# Mutating a minibinder against a Rhodospirillales exonuclease domain-containing protein

The target was an exonuclease domain-containing protein from Rhodospirillales.

Target sequence: MRGDDHALIVMDLEWTAWEGSWQRHWTGPGEEMEVVQIGAVRLADTPGLEELGAFEILVRPRINPTLDRYFTDLTGITQDRLDREGVDLKVALGEFAEFIAPSTEAFGFGDEFTHIVTNCQLYGLANPFADCKCDDVRAVVMAHLGVEWVPNSSDLPELMDFTPPGAMHQGLSDSRCVAEALRRARKVGRF

Starting binder: LDDMTEEEMMDFLESVAYKLKNYPEKITPEIIQLAQEIYDYAHFKGLPELYKKAVEVFKLYIKSR

Modelled complex:
């Protein structure tokens, strides 16, 4: 009935961070985890997981709108690009909701919707993804590699010997890395 | 990991890479766990040389399986 409804969404987020944030769990003065980028791909639900569409959007944080150098060095997302291209989170979530529709399920390295929920609460925004879930595919990729730790998605090209899909848009590029890992896993029946 | 210098971390990873290439049977879960901790540390601290060595270790480990 809904032939296009079974497309698979693979997503990745980037959020603000400071040196030491991971160790202190963002408890430093004024630190908040605020989404800066949403990246995603739409894949055909076929053996080949062919890319049907791509999504990327930059988000201006409300509490800490000036990016720390640690974050920009880590992600390659610059303040100048954020200032030119970034939108408010409410706008970004509306556009992302249109991109994933009619799907209510996404895939990612971890539950990426948790960060969106937290940011909606932080900003007092309605969460348009309340009935959506992000299935964590880290276990699938770990099993495929035969490892007991979680690799970063950006390292998958080197670990799995495929061509990096790009470096221009980290969220989108990382989503494409995860998509290729899932193609490899599907080929052998693990996804 | 708390009491290792970054030089000690690099020396450790080089030792693990050597073991993976020559004596993979001597690799223990504890060795790989420490390599994983260094990988995470180097990523979050922005230490590109240490990070690159950690990725090399993981690539060698995957090949050894």
């Amino acid at each position: 009935m809904r032939g296009d409804d079974h497309a698979l969404i693979v997503m990745d987020l980037e959020w603000t961070a400071w040196e030491g944030s991971w160790q202190r769990h963002w408890t430093g003065p004024g630190e908040e985890m605020e989404v800066v980028q949403i990246g995603a791909v739409r894949l055909a639900d076929t053996p080949g997981l062919e890319e049907l569409g791509a999504f990327e959007i930059l988000v201006r944080p409300r509490i800490n709108p000036t990016l720390d150098r640690y974050f920009t060095d880590l992600t390659g997302i610059t303040q100048d690009r954020l200032d030119r291209e970034g939108v408010d989170l409410k706008v970004a979530l509306g556009e992302f909701a249109e991109f994933i529709a009619p799907s209510t399920e996404a895939f990612g390295f971890g539950d990426e919707f948790t960060h969106i929920v937290t940011n909606c609460q932080l900003y007092g925004l309605a969460n348009p993804f309340a009935d959506c879930k992000c299935d964590d595919v880290r276990a699938v990729v770990m099993a495929h590699l035969g490892v007991e730790w979680v690799p970063n998605s950006s390292d998958l090209p080197e670990l799995m010997d495929f061509t990096p899909p790009g470096a221009m848009h980290q969220g989108l590029s990382d989503s494409r890395c995860v998509a290729e890992a899932l193609r490899r896993a599907r080929k052998v029946g693990r996804f | 990991l708390d009491d290792m210098t970054e030089e000690e971390m690099m020396d450790f990873l080089e030792s693990v890479a050597y073991k993976l290439k020559n004596y993979p049977e001597k690799i223990t879960p504890e060795i790989i766990q420490l390599a994983q901790e260094i990988y995470d540390y180097a990523h979050f601290k922005g230490l590109p040389e240490l990070y690159k060595k950690a990725v090399e270790v993981f690539k060698l480990y995957i090949k050894s399986r």

Every structure and binding effect described here was computed rather than measured.

## Trial 1: Position 62

The first mutation put glutamine in place of the binder's Ile62, which sat on helix 3 against the target's Leu145, Val147 and Leu159. Predicted affinity fell sharply, and the starting design remained the running best. The model found no reliable pose, probably because a polar amide suited this hydrophobic patch poorly.

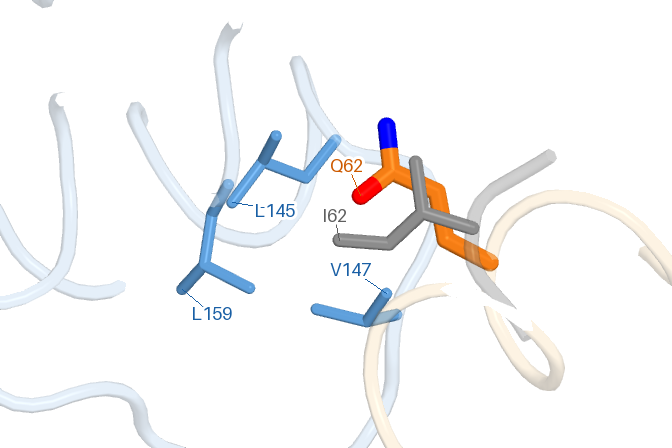
Glutamine (orange) in place of the binder's Ile62 (gray), with the target's Leu145, Val147 and Leu159 in blue. Throughout, dashed lines are the polar contacts of just the one model drawn; the text follows the consensus of the predictions, so the two can differ.

## Trial 2: Position 39

Methionine went in place of Tyr39 on binder helix 2. The tyrosine had hydrogen-bonded to the target's Asp155 and to both the side chain and backbone of its Asn152. The result was a large predicted loss, with no dependable binding mode. Methionine has neither ring nor hydroxyl, so it presumably could not sustain that network.

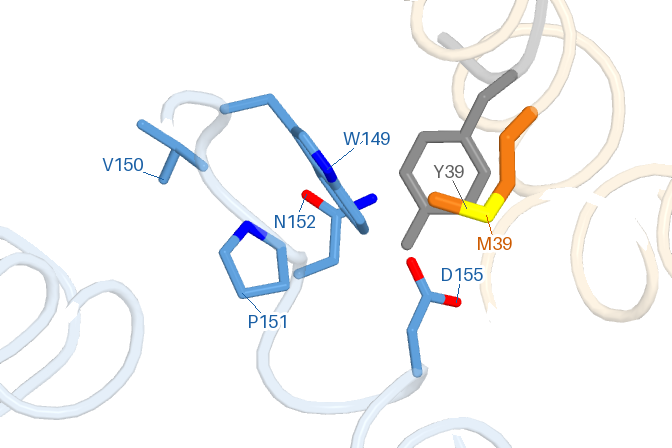
Methionine in place of Tyr39, near target residues Trp149, Pro151, Asn152 and Asp155.

## Trial 3: Positions 36, 39 and 62

This trial put histidine in place of Gln36, lysine in place of Tyr39 and methionine in place of Ile62. Gln36 had rested on the target's Trp149, while the other two held the polar and hydrophobic sites just described. By the model, the variant was much less likely to bind. Its placement was uncertain, and although losing Tyr39 may have been enough, the three effects could not be separated.

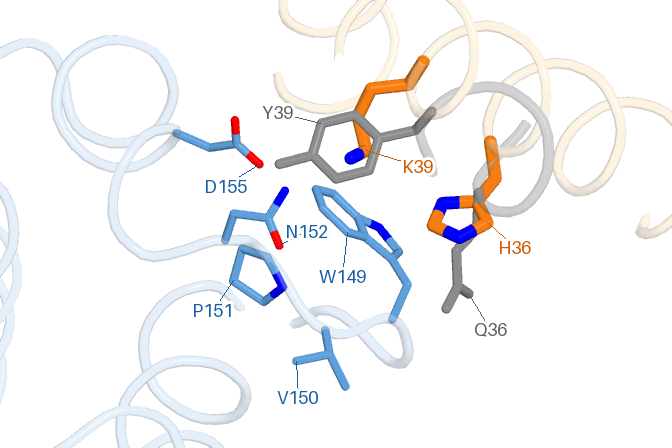
Lysine in place of Tyr39 and histidine in place of Gln36, with the target's Trp149, Asn152 and Asp155.

## Trial 4: Positions 39, 43 and 51

The binder received phenylalanine in place of Tyr39, asparagine in place of His43 and leucine in place of Tyr51. Both tyrosines had hydrogen-bonded to the target's Asn152 and Asp155, whereas His43 only grazed target residues Tyr70 and Asn152. The combination was computed to be strongly unfavorable, and no convincing complex emerged. Removing both hydroxyls likely deprived that polar site of its partners.

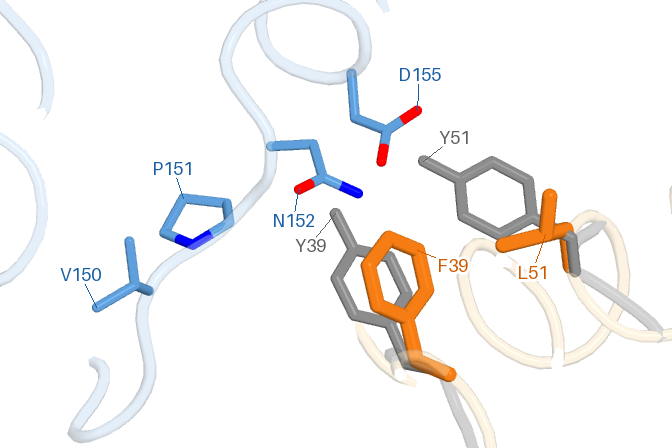
Phenylalanine in place of Tyr39 and leucine in place of Tyr51, overlaid on the earlier pose beside the target's Asn152 and Asp155.

## Trial 5: Positions 39, 62 and 65

Phenylalanine went in place of both the hydrogen-bonding Tyr39 and the hydrophobic Ile62, with glutamate in place of the terminal Arg65, which had brushed the target's Gly146. These mutations were expected to hurt badly, and the binder could not be placed with confidence. The missing hydroxyl was one plausible cause, and a bulky ring at position 62 another.

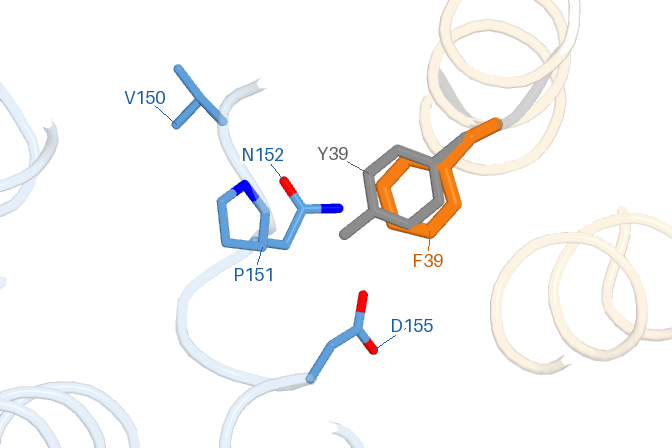
Phenylalanine in place of Tyr39, superposed on the earlier pose with the target's Pro151, Asn152 and Asp155.

## Trial 6: Positions 39, 61 and 65

Next came lysine in place of Tyr39, aspartate in place of Tyr61 and histidine in place of Arg65. Tyr61, on helix 3, had lain against the target's Val147 and Trp149. Predicted affinity dropped steeply, leaving the starting design as the running best. There was no trustworthy pose to inspect, but a carboxylate beside nonpolar side chains may have compounded the loss of Tyr39.

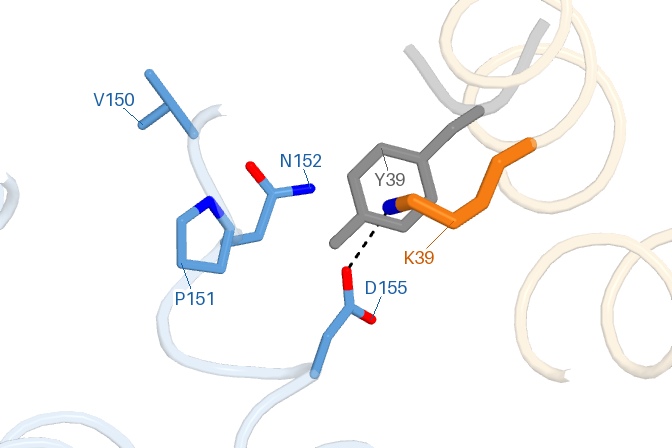
Lysine in place of Tyr39, with target residues Val150, Pro151, Asn152 and Asp155.

## Trial 7: Positions 43, 44 and 58

This variant carried tyrosine in place of His43, histidine in place of Phe44 and leucine in place of Phe58. His43 had made only glancing contact, while Phe44 and Phe58 leaned on the target's Trp22 and Trp149, respectively. Together they gave a predicted gain, and all three entered the running best.

Tyr43 now packed against the target's Leu74 and Asn152. His44 stayed on target Trp22, hydrogen-bonded to it and used its backbone to bond to target Tyr70, while Leu58 kept the tryptophan contact. The binder's Lys59 also gained a salt bridge and a hydrogen bond to target Glu158. Binder Ile62 traded target Leu145 for Trp149, and binder Tyr61 left target Val147. Fuller engagement of helix 2 seemed a likely reason, though no mutation was isolated.

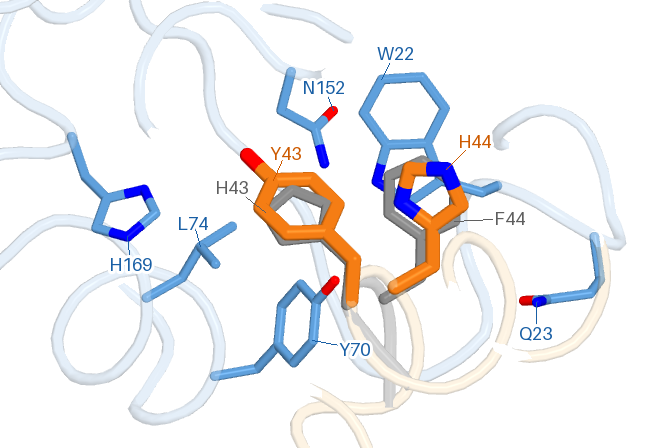
Histidine in place of Phe44 and tyrosine in place of His43, with the target's Trp22, Tyr70, Leu74 and Asn152.

## Trial 8: Position 44

Glutamine was tried in place of the new His44, which had bonded to the target's Trp22 and Tyr70. Predicted affinity was essentially unchanged, so histidine stayed. Gln44 lost both hydrogen bonds but still lay against the tryptophan, suggesting that covering this ring mattered more than bonding to it.

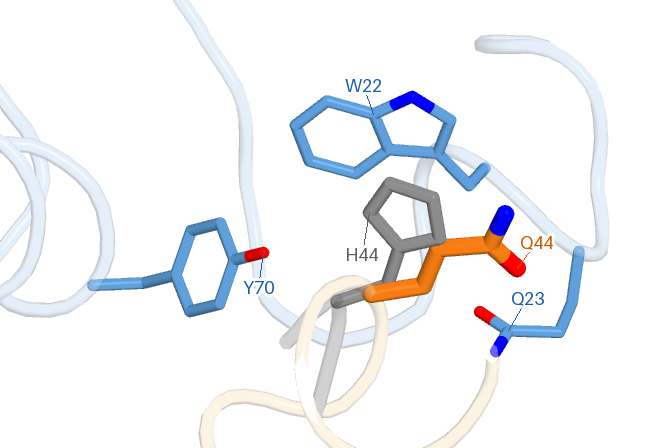
Glutamine in place of His44, beside the target's Trp22, Gln23 and Tyr70.

## Trial 9: Positions 32, 39 and 44

Helix 2 took tyrosine in place of Ile32, arginine in place of Tyr39 and isoleucine in place of His44. Ile32 had skimmed target Trp149, Tyr39 combined its hydrogen bonds with packing on target Pro151, and His44 covered target Trp22. A large predicted loss followed, with no well-defined pose. Arginine can pair with aspartate, but it probably could not reproduce the tyrosine's fit, and the other mutations may have contributed.

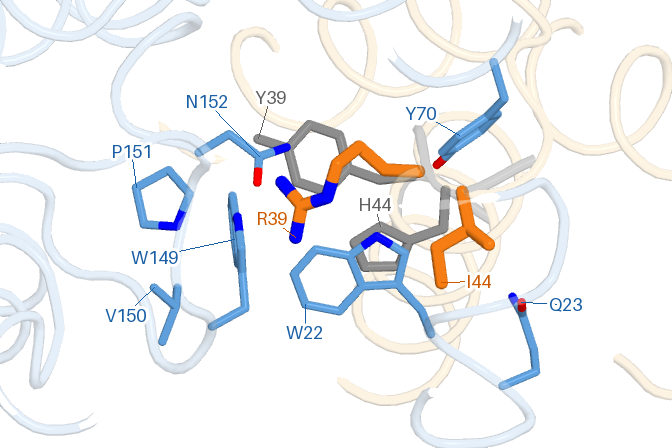
Arginine in place of Tyr39 and isoleucine in place of His44, laid onto the earlier pose with the target's Trp22, Tyr70, Pro151 and Asn152.

## Trial 10: Positions 39, 58 and 59

Phenylalanine in place of Tyr39 was combined with isoleucine in place of Leu58 and glutamate in place of Lys59. Leu58 had touched target Trp149, and Lys59 had formed salt bridges with the target's Glu158 and Asp161. The model made binding far less likely and settled on no reliable arrangement. Besides removing the hydroxyl, this set pointed an acid toward two acids, where repulsion would be expected.

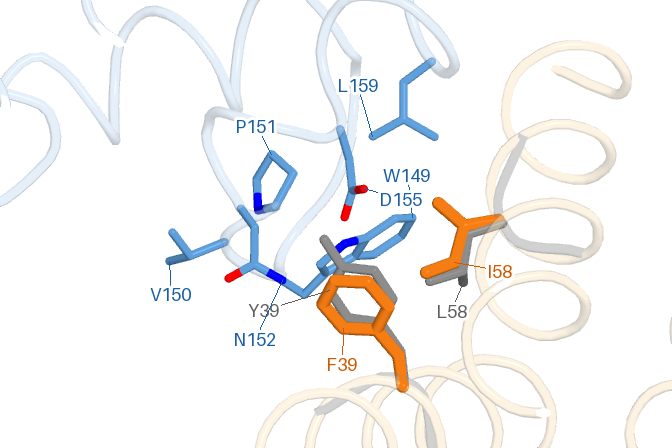
Phenylalanine in place of Tyr39 and isoleucine in place of Leu58, overlaid on the earlier pose with the target's Trp149, Asn152, Asp155 and Leu159.

## Trial 11: Position 55

Lysine went in place of Val55, a helix 3 residue that had rested against the target's Glu158. Predicted affinity fell, and valine was kept. Lys55 did form salt bridges with the target's Asp155 and Glu158, and helix 2 gained some packing. However, the binder's Lys59 lost its bridge to target Glu158, its Lys45 lost one to target Glu19, and its Tyr51 stopped packing against target Asp155. The new lysine apparently competed for partners that were already engaged.

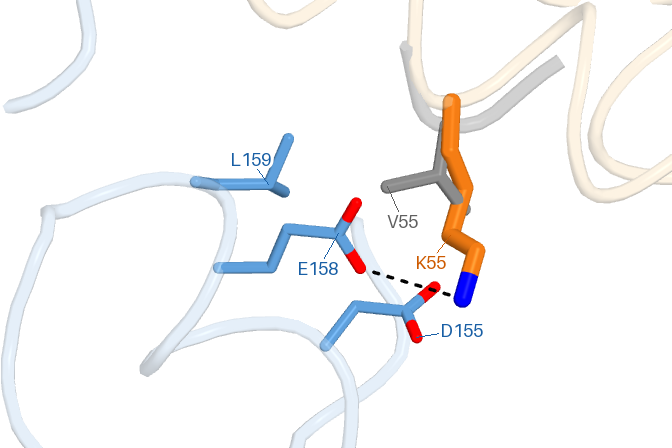
Lysine in place of Val55, with the target's Asp155, Glu158 and Leu159.

## Trial 12: Positions 39, 45 and 59

This trial put arginine in place of Tyr39, methionine in place of Lys45 and proline in place of Lys59. Lys45 had paired with target Glu19, and Lys59 with target Glu158 and Asp161. The set was computed to be highly unfavorable and yielded no credible pose. It removed the tyrosine and both lysine charges at once, and proline may also have distorted helix 3.

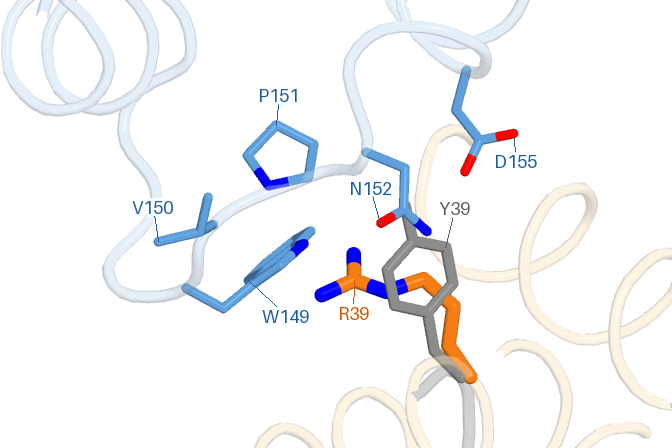
Arginine in place of Tyr39, superposed on the earlier pose near the target's Trp149, Asn152 and Asp155.

## Trial 13: Position 39

Serine alone went in place of Tyr39, which had nestled against the target's Pro151, Asn152 and Asp155. The predicted loss was large, and the binding mode became uncertain. A hydroxyl by itself seemed insufficient, probably because serine lacks the ring that provides both reach and packing.

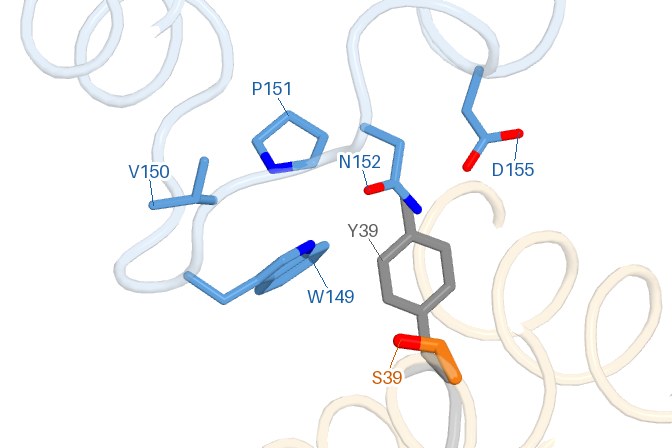
Serine in place of Tyr39, laid onto the earlier pose with the target's Pro151, Asn152 and Asp155.

## Trial 14: Position 51

Histidine was put in place of Tyr51 on helix 3, which had hydrogen-bonded to the target's Asn152 and Asp155 and packed against the latter. Predicted affinity rose, making this the running best. His51 kept only the bond to Asp155. Elsewhere, binder residues Tyr39, Tyr43 and Val55 gained packing on the target's Trp149, His169 and Leu159, respectively, while the binder's Tyr61 and Ile62 left that tryptophan. The smaller ring may have let the helices seat better while still satisfying the aspartate.

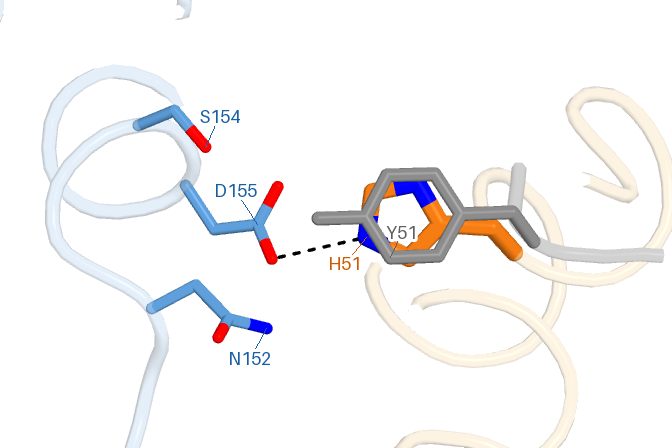
Histidine in place of Tyr51, with the target's Asn152, Ser154 and Asp155.

## Trial 15: Positions 43, 58 and 65

The mutations were proline in place of Tyr43, lysine in place of Leu58 and glutamate in place of Arg65. Tyr43 had contacted target Asn152 and His169, Leu58 lay on target Trp149, and Arg65 by now bonded to the backbone of target Gly146. The trio was expected to hurt severely and was dropped.

Pro43 made just a backbone hydrogen bond to target Tyr70, Lys58 still met the tryptophan, and Glu65 scarcely reached the glycine. Binder Val55 also lost target Leu159. Lost aromatic packing and proline strain in helix 2 were plausible causes, though neither was tested alone.

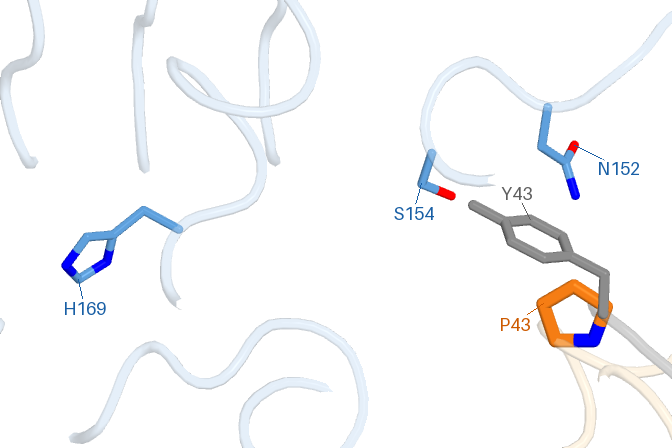
Proline in place of Tyr43, with the target's Asn152, Ser154 and His169.

## Trial 16: Positions 2, 15 and 46

Glycine went in place of Asp2, alanine in place of Ser15 and glutamine in place of Gly46. None of the old residues had contacted the target consistently. By the model, this variant was more likely to bind, and it became the running best.

From the loop after helix 2, Gln46 hydrogen-bonded to the backbone of target Tyr70 and packed against that residue and target Leu74. Binder Arg65 lost its packing on target Gly146. Gly2 and Ala15 made no lasting target contact, so the wider footprint was the most visible explanation, although alanine might also have steadied helix 1.

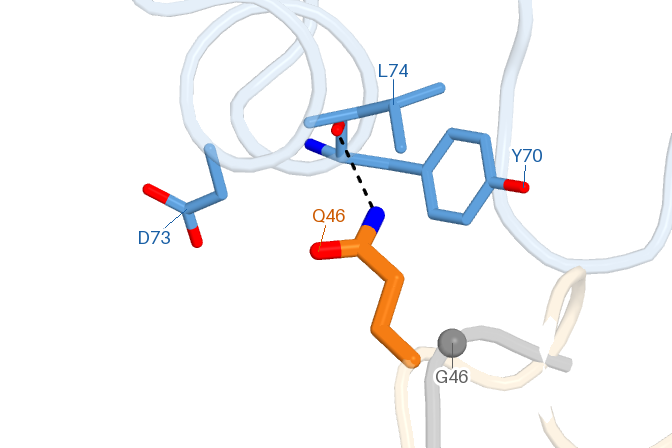
Glutamine in place of Gly46, with the target's Tyr70, Asp73 and Leu74.

## Trial 17: Positions 19, 31 and 56

The binder took isoleucine in place of Lys19, glutamine in place of Ile31 and lysine in place of Glu56, one on each helix and all at positions without a regular target partner. The computed effect was about neutral, and the running best stood. Lys56 formed a salt bridge with target Glu158, while the others remained off the interface. That acid already had a lysine partner, so another perhaps added little.

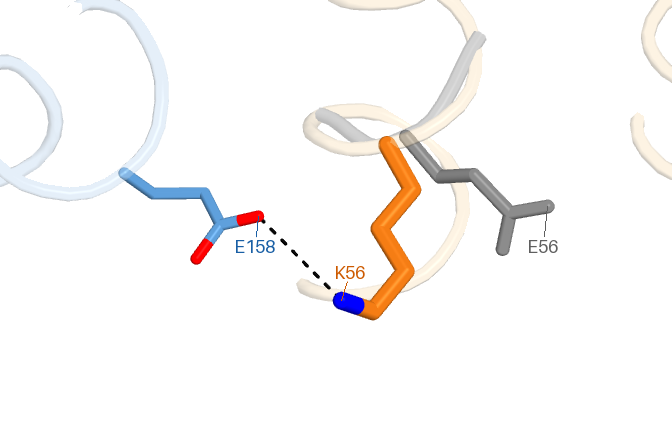
Lysine in place of Glu56, beside the target's Glu158.

## Trial 18: Position 40

Asparagine went in place of Asp40, which had leaned on the target's Trp22 from helix 2. Predicted affinity hardly moved, and aspartate was retained. Asn40 made no persistent contact, suggesting that neither the charge nor the packing here contributed much.

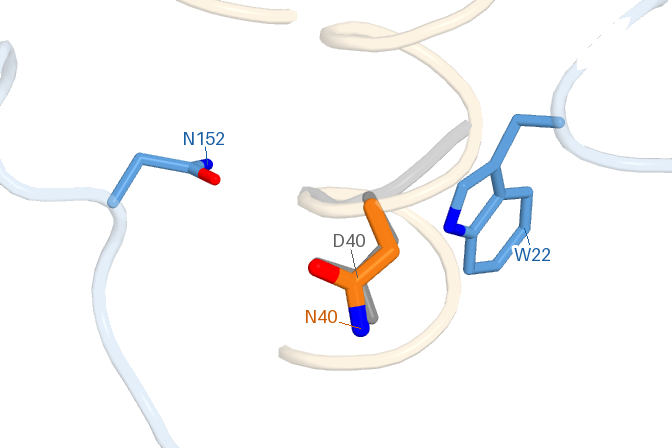
Asparagine in place of Asp40, with the target's Trp22 and Asn152.

## The overall best design

The best design came from trial 16 and combined the mutations of trials 7, 14 and 16. It showed a large predicted gain over the start, with a confidently modelled interface.

Final binder: LGDMTEEEMMDFLEAVAYKLKNYPEKITPEIIQLAQEIYDYAYHKQLPELHKKAVEVLKLYIKSR

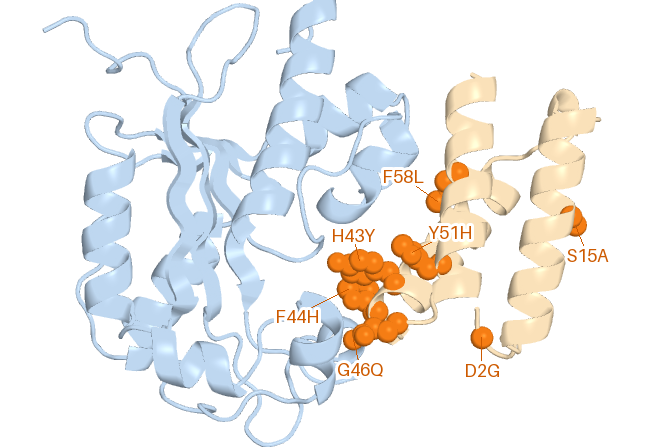
The whole final complex, with the target in pale blue, the binder in pale orange and side chains that differ from the start as orange spheres.

## What this target wanted from a binder

The predictions favored keeping binder Tyr39, with its ring against the target's Trp149 and Pro151 and its hydroxyl at the target's Asn152 and Asp155. Every variant lacking it suffered a large predicted loss, although only methionine and serine were tried alone. Nearby, at binder position 51, histidine was preferred to tyrosine as a partner for the aspartate.

Along helix 3, the model favored nonpolar packing next to positive charge. Binder Ile62 met target Leu145 and Val147, binder Leu58 met target Trp149, and binder Val55 met target Glu158 and Leu159. The binder's Lys59 bridged target Glu158 and Asp161, and its Lys63 also reached that aspartate.

Around the end of helix 2, the favored binder had an aromatic Tyr43 against target Asn152 and His169, Lys45 paired with target Glu19, and Gln46 reaching target Tyr70 and Leu74, though none was tested singly. Histidine and glutamine at position 44 served about equally in covering target Trp22.

The predictions argued against glutamine at binder position 62 and lysine at 55, where new salt bridges came with the loss of existing ones. Less directly, the combined mutations warned against proline in the interface helices and acidic side chains at positions 59, 61 and 65.